# Nanobody recognition of ribosomal protein bL12

The target is the large ribosomal subunit protein bL12, a component of the bacterial ribosomal stalk.

Target sequence: MSLTNEQIVDAIAEKSLMEVMELVKAIEEKFGVSAAAPVAAAAAGPAAVVEEQTEFTVVLTSPGANKVAAIKAVRGVTGLGLKEAKDLTEAGGILKEGVSKDEAEKIKKEMTEAGATVEVK

The site lies in its C-terminal region and mixes nonpolar and charged residues. Strands supply Thr57, Val59, Thr61, Ile94, Glu97, Glu119 and Lys121, among others. Glu84, Leu88 and Ala91 are helical, while Leu80 and Gly92 lie in loops.

The binder is a nanobody, numbered sequentially along its chain.

Starting sequence: QVQLVESGGGLVQAGGSLRLSCAASGSTFDLYYMGWYRQAPGKQRDFLAVILRSGSPYYADSVKGRFTISRDNAKNTAYLQMNSLKVEDTAVYYCAAQESEESAYYYWGQGTQVTVSS

All structures and effects described here come from a structural model and, however plausible, have not been verified by experiment.

## Step 1. Y106F

The CDR3 substitution Y106F is predicted to stabilize the complex. The starting design has no reliable placement on the target, whereas the variant rests Phe106 against the target's Asp87, Leu88 and Ala91. Removing the hydroxyl probably suits this largely nonpolar patch, since burying a polar group without a partner is costly. The variant becomes the current lead.

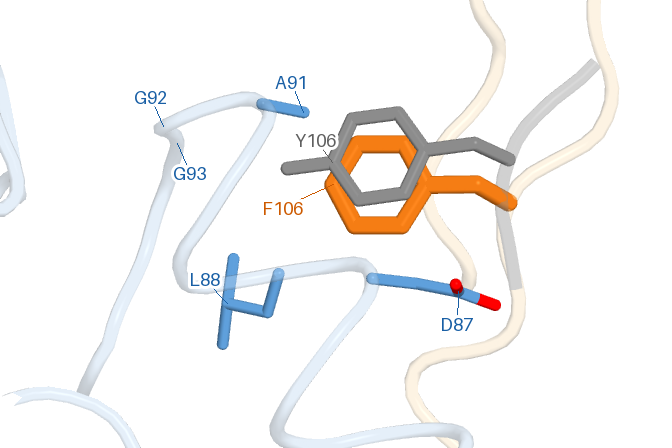
Y106F near target Asp87, Leu88 and Ala91, with the old side chain in gray, the new one in orange and target residues in blue. Throughout, dashed lines are the polar contacts of just the one model drawn; a bond that most other predictions lack is treated as absent in the text.

## Step 2. Y59W/A104P

Together, Y59W in CDR2 and A104P in CDR3 are predicted to weaken binding greatly. In the current lead, Tyr59 only grazes target Glu119, and Ala104 lies against target Leu80. The variant has no dependable pose. Tryptophan adds bulk and proline restricts the backbone, so either could be responsible. Neither is kept.

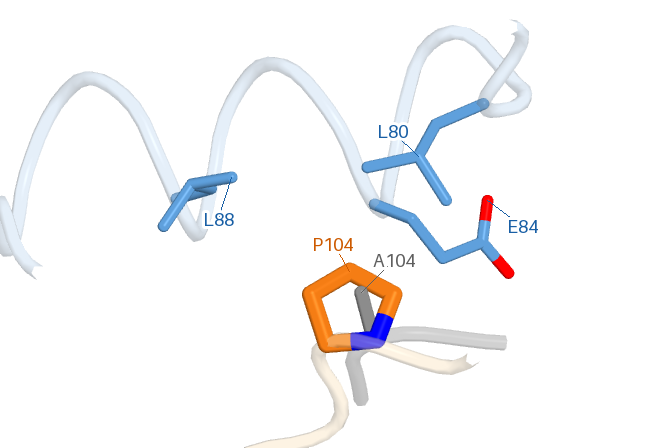
A104P beside target Leu80, Glu84 and Leu88.

## Step 3. Y105R

With Y105R in CDR3, binding is predicted to strengthen. Tyr105 brushes the target's Lys83 and Glu84, while Arg105 makes no persistent contact, so there is no new salt bridge to credit. Elsewhere, binder Tyr58 gains packing against target Glu119, which suggests an indirect benefit from a shift in how the nanobody sits. Arg105 joins the current lead.

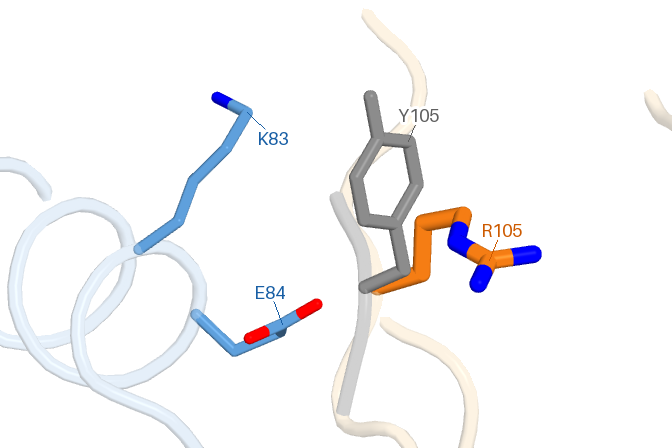
Y105R with target Lys83 and Glu84.

## Step 4. L52E

L52E, in CDR2, is predicted to destabilize the complex severely. Leu52 packs against the target's Thr57 and Ile94, but with glutamate the binding geometry becomes uncertain. A carboxylate is probably ill suited to a position beside nonpolar Ile94 and near the target's acidic Glu97. Leu52 stays.

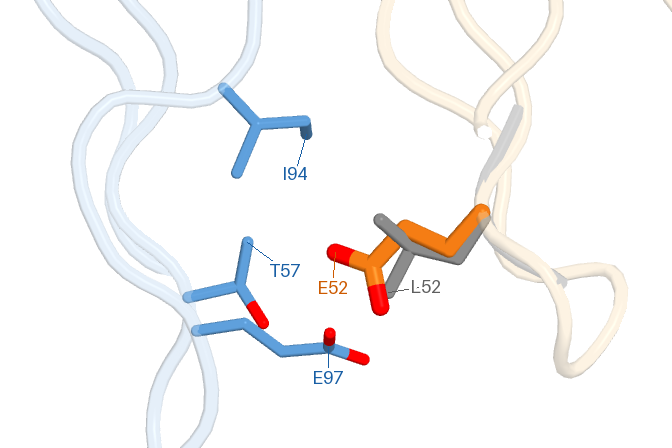
L52E overlaid on the earlier design's pose, with target Thr57, Ile94 and Glu97.

## Step 5. V50Y/P57Q

For the CDR2 pair V50Y/P57Q, the prediction is much weaker binding. Binder Val50 sits against the target's Val59 and Ile94, and binder Pro57 lightly touches target Lys121. After substitution, no convincing pose remains. Tyrosine may be too large for the space valine fills, or losing proline may loosen the loop; the pair cannot separate these explanations. Both substitutions are dropped.

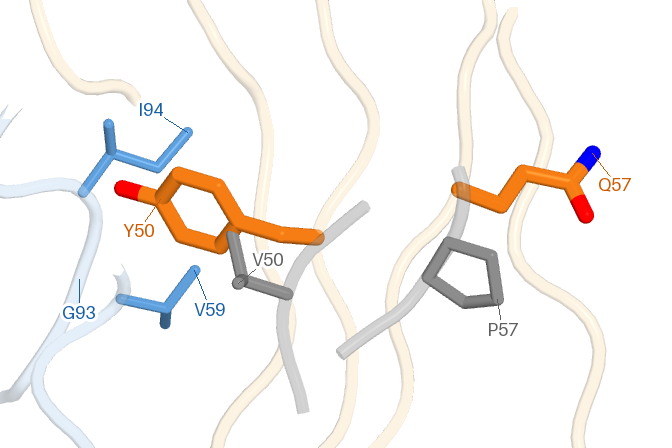
V50Y/P57Q in the region of target Val59, Gly93 and Ile94.

## Step 6. Y33D

In CDR1, Y33D is predicted to weaken binding sharply. Tyr33 does two jobs, packing against the target's Ile94 and Glu97 and hydrogen bonding to Glu97. With aspartate, the nanobody cannot be placed with confidence. The likely cause is the loss of the ring and its hydroxyl, compounded by a negative charge near Glu97. The current lead keeps Tyr33.

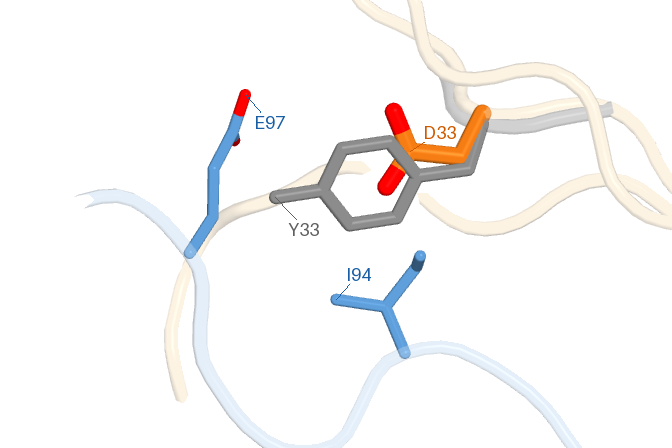
Y33D superimposed on the earlier design's pose, near target Ile94 and Glu97.

## Step 7. L52R

The CDR2 substitution L52R is predicted to destabilize the complex markedly. Like leucine, Arg52 packs against the target's Thr57 and Ile94, and it adds a hydrogen bond to Thr57 and a salt bridge with Glu97. These apparently favorable contacts do not explain the result. Considered alongside L52E, it suggests that partly burying a charge of either sign is costly here. The substitution is discarded.

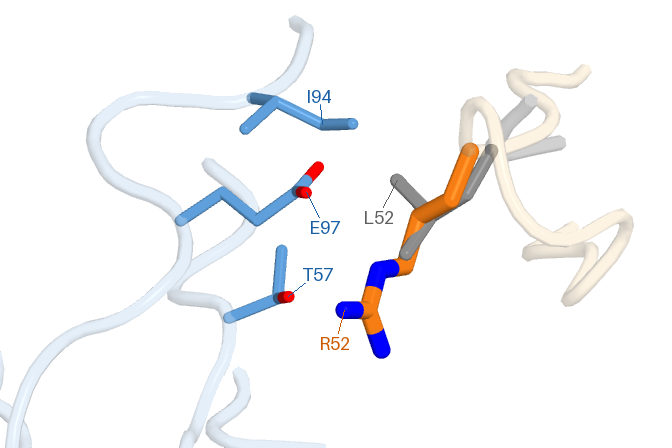
L52R among target Thr57, Ile94 and Glu97.

## Step 8. Y58K

Weaker binding is predicted for Y58K, also in CDR2. Tyr58 spans the target's Thr57, Val59, Glu119 and Lys121. Lysine keeps contact with Thr57 and Lys121 and hydrogen bonds to the Lys121 backbone, but gives up the other two. In addition, binder Lys64 loses its salt bridge with Glu119, and binder Asp61 comes close to that like charge. A broad ring seems to cover this strand surface better than a flexible chain, and Tyr58 is retained.

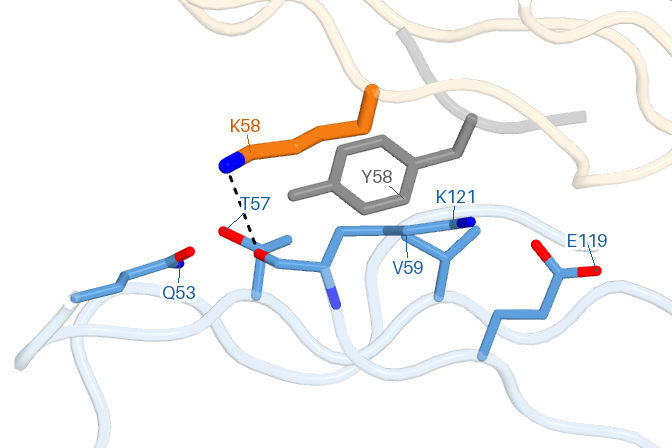
Y58K with target Thr57, Val59, Glu119 and Lys121.

## Step 9. L52T/A104S

Combining L52T in CDR2 with A104S in CDR3 is predicted to stabilize the complex. Thr52 gives up leucine's packing on target Thr57 and Ile94, and only skims Ile94 and Glu97. Ser104 lies against target Leu80, as alanine does. The contacts offer no clear reason for the gain, though they suggest that close packing at position 52 is dispensable. Both substitutions enter the current lead.

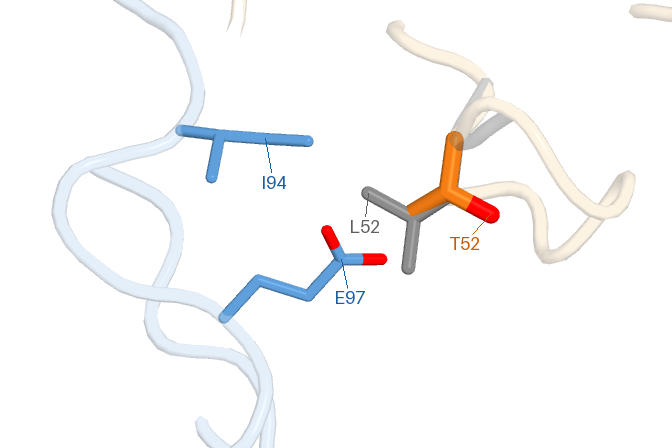
L52T near target Ile94 and Glu97, with the old binder laid onto the new pose.

## Step 10. Y33D

Applied to the updated lead, Y33D is predicted to destabilize the complex strongly. Tyr33 still packs on the target's Ile94 and Glu97 and hydrogen bonds to the latter, and the aspartate variant has no trustworthy pose. The substitutions at 52 and 104 do not appear to reduce the need for this tyrosine, which remains.

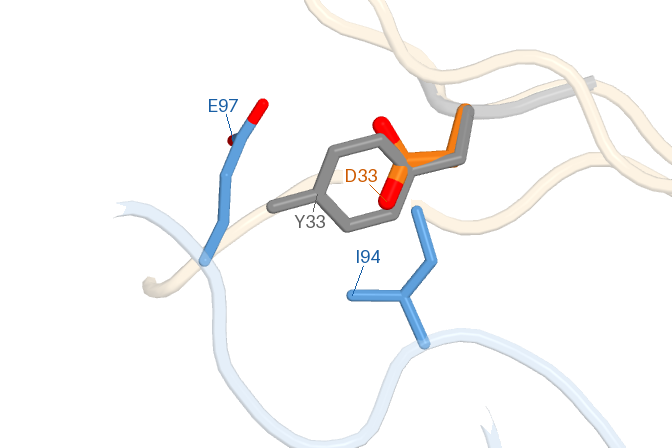
Y33D placed on the earlier design's pose, beside target Ile94 and Glu97.

## Step 11. S104A

The reversion S104A is predicted to weaken binding. Both residues pack against target Leu80, so the visible differences lie elsewhere: binder Phe47 gains contact with target Val59, while binder Tyr58 loses contact with target Glu119. Serine may influence the shape of CDR3 and thus the seating of the nanobody. This step isolates a preference for Ser104, which is kept, but leaves the contribution of Thr52 unresolved.

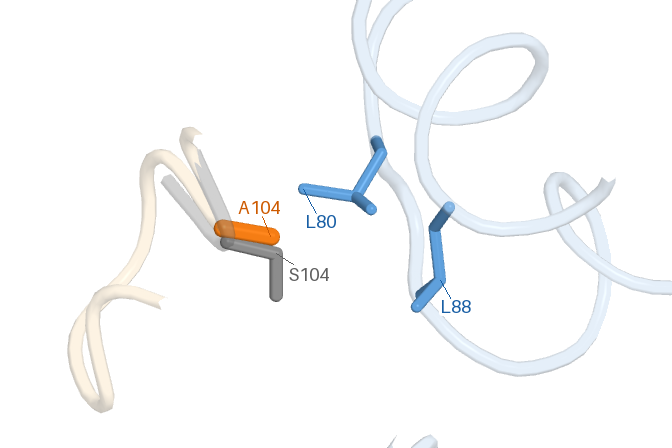
S104A next to target Leu80 and Leu88.

## Step 12. D30S/Y58F

Binding is predicted to strengthen with D30S in CDR1 and Y58F in CDR2. Neither residue at position 30 contacts the target consistently. Phe58 loses the hydrogen bond that tyrosine now makes to target Thr57, but preserves the packing on Thr57, Val59, Glu119 and Lys121. The ring therefore seems more important than its hydroxyl. Removing a negative charge may also help against an acidic target, so neither substitution can take sole credit. The pair is carried forward.

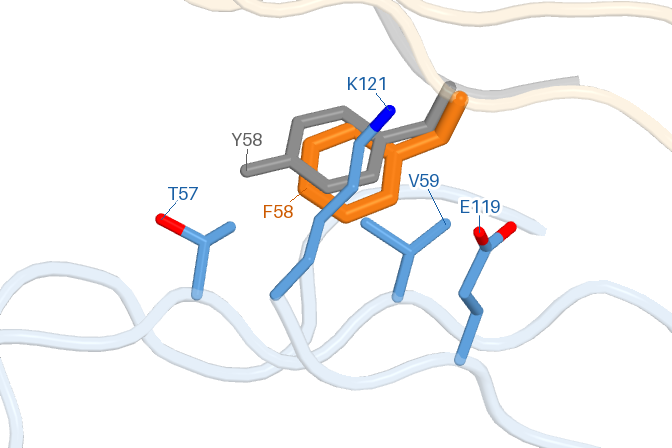
Y58F against target Thr57, Val59, Glu119 and Lys121.

## Step 13. Y33D/S103G

Y33D/S103G is predicted to weaken binding drastically. It removes Tyr33 from target Ile94 and Glu97, along with the CDR3 serine that grazes target Leu80 and Glu84, and leaves no well-defined pose. Because Y33D alone has this effect in earlier leads, little can be learned about Gly103. The current lead is unchanged.

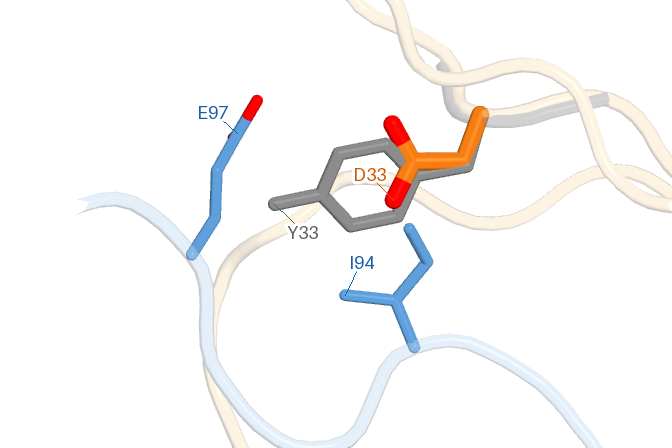
Y33D shown on the earlier design's pose, with target Ile94 and Glu97.

## Step 14. Y33D

On its own in the current lead, Y33D is predicted to destabilize the complex greatly. Tyrosine's packing on target Ile94 and Glu97 and its hydrogen bond to Glu97 give way to an uncertain placement. Gly103 is thus not needed to account for the preceding result. Tyr33 stays.

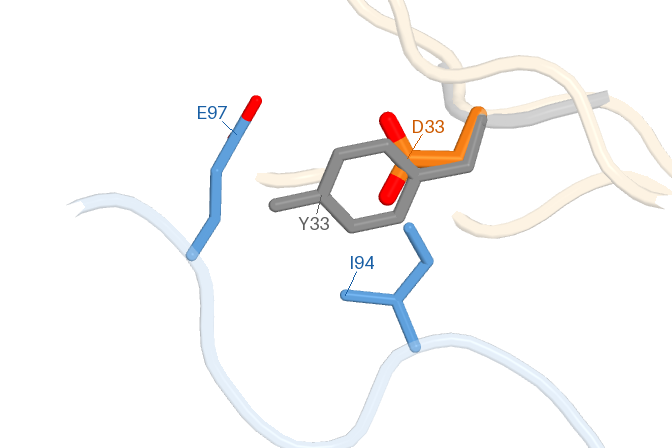
Y33D and target Ile94 and Glu97, viewed in the earlier design's pose.

## Step 15. S100L

S100L, in CDR3, is predicted to weaken binding. Ser100 has no lasting contact with the target, whereas leucine packs against Ile94 and Glu97. The added contact does not itself explain the loss. Leucine may crowd a patch already occupied by binder Tyr33, or shield the Glu97 carboxylate from water. Ser100 is retained.

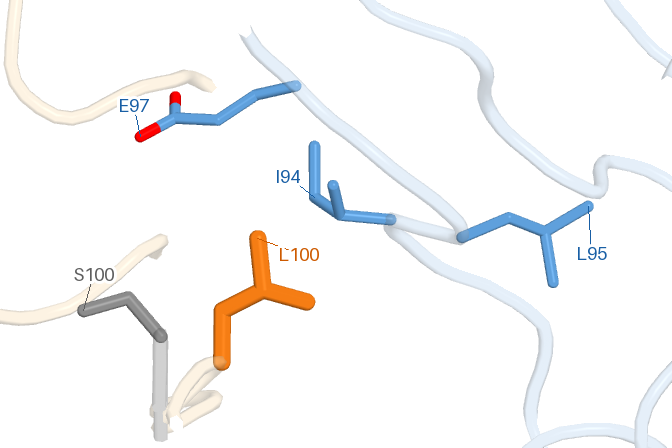
S100L beside target Ile94, Leu95 and Glu97.

## Step 16. Y33D/S100L

For Y33D/S100L, much weaker binding is predicted. Tyr33's contacts with target Ile94 and Glu97 are removed, the previously uninvolved Ser100 is replaced, and no reliable pose emerges. Although Leu100 can reach those same target residues, it apparently cannot stand in for the tyrosine. Neither substitution is adopted.

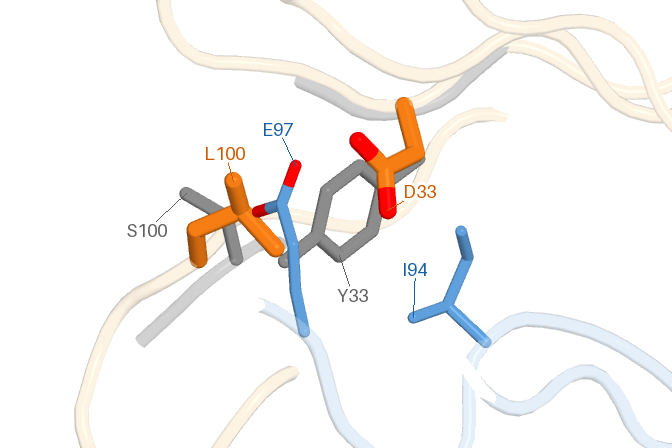
Y33D/S100L overlaid on the earlier design's pose, near target Ile94 and Glu97.

## The resulting design

The best design is the lead from step 12, carrying D30S/L52T/Y58F/A104S/Y105R/Y106F. It has a confidently modelled interface and is predicted to bind far more strongly than the starting nanobody.

Final sequence: QVQLVESGGGLVQAGGSLRLSCAASGSTFSLYYMGWYRQAPGKQRDFLAVITRSGSPFYADSVKGRFTISRDNAKNTAYLQMNSLKVEDTAVYYCAAQESEESSRFYWGQGTQVTVSS

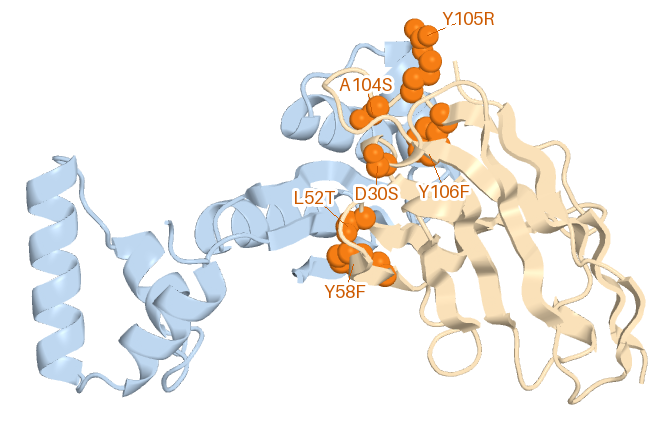
The whole final complex, with the target in pale blue, the binder in pale orange and side chains that differ from the start as orange spheres.

## What bL12 wants from a binder

The predictions favor aromatic side chains at three binder positions. Tyr33 covers target Ile94 and hydrogen bonds to Glu97. Phe58 spans target Thr57, Val59, Glu119 and Lys121, while Phe106 lies on target Leu88 and Ala91, and neither needs a hydroxyl.

Around these, binder Val50 packs on target Val59 and Ile94, and the framework residues Tyr37, Phe47 and Trp108 together cover target Thr61, Ala91 and Gly92. Binder Arg53 and Lys64 form salt bridges with target Glu97 and Glu119, respectively. Binder Tyr37, Gln98 and Pro57 add hydrogen bonds involving backbone at target Gly92, Ile94 and Lys121. Serine is preferred to alanine at binder position 104, beside target Leu80, and arginine to tyrosine at 105, despite making no steady contact.

The predictions argue against aspartate at binder position 33, a charge of either sign at 52, lysine at 58 and leucine at 100. V50Y/P57Q and Y59W/A104P are disfavored as pairs. Extra contacts alone are a poor guide: near target Ile94 and Glu97, the models prefer uncharged, modestly sized residues at 52 and 100 to larger ones that touch more of the target.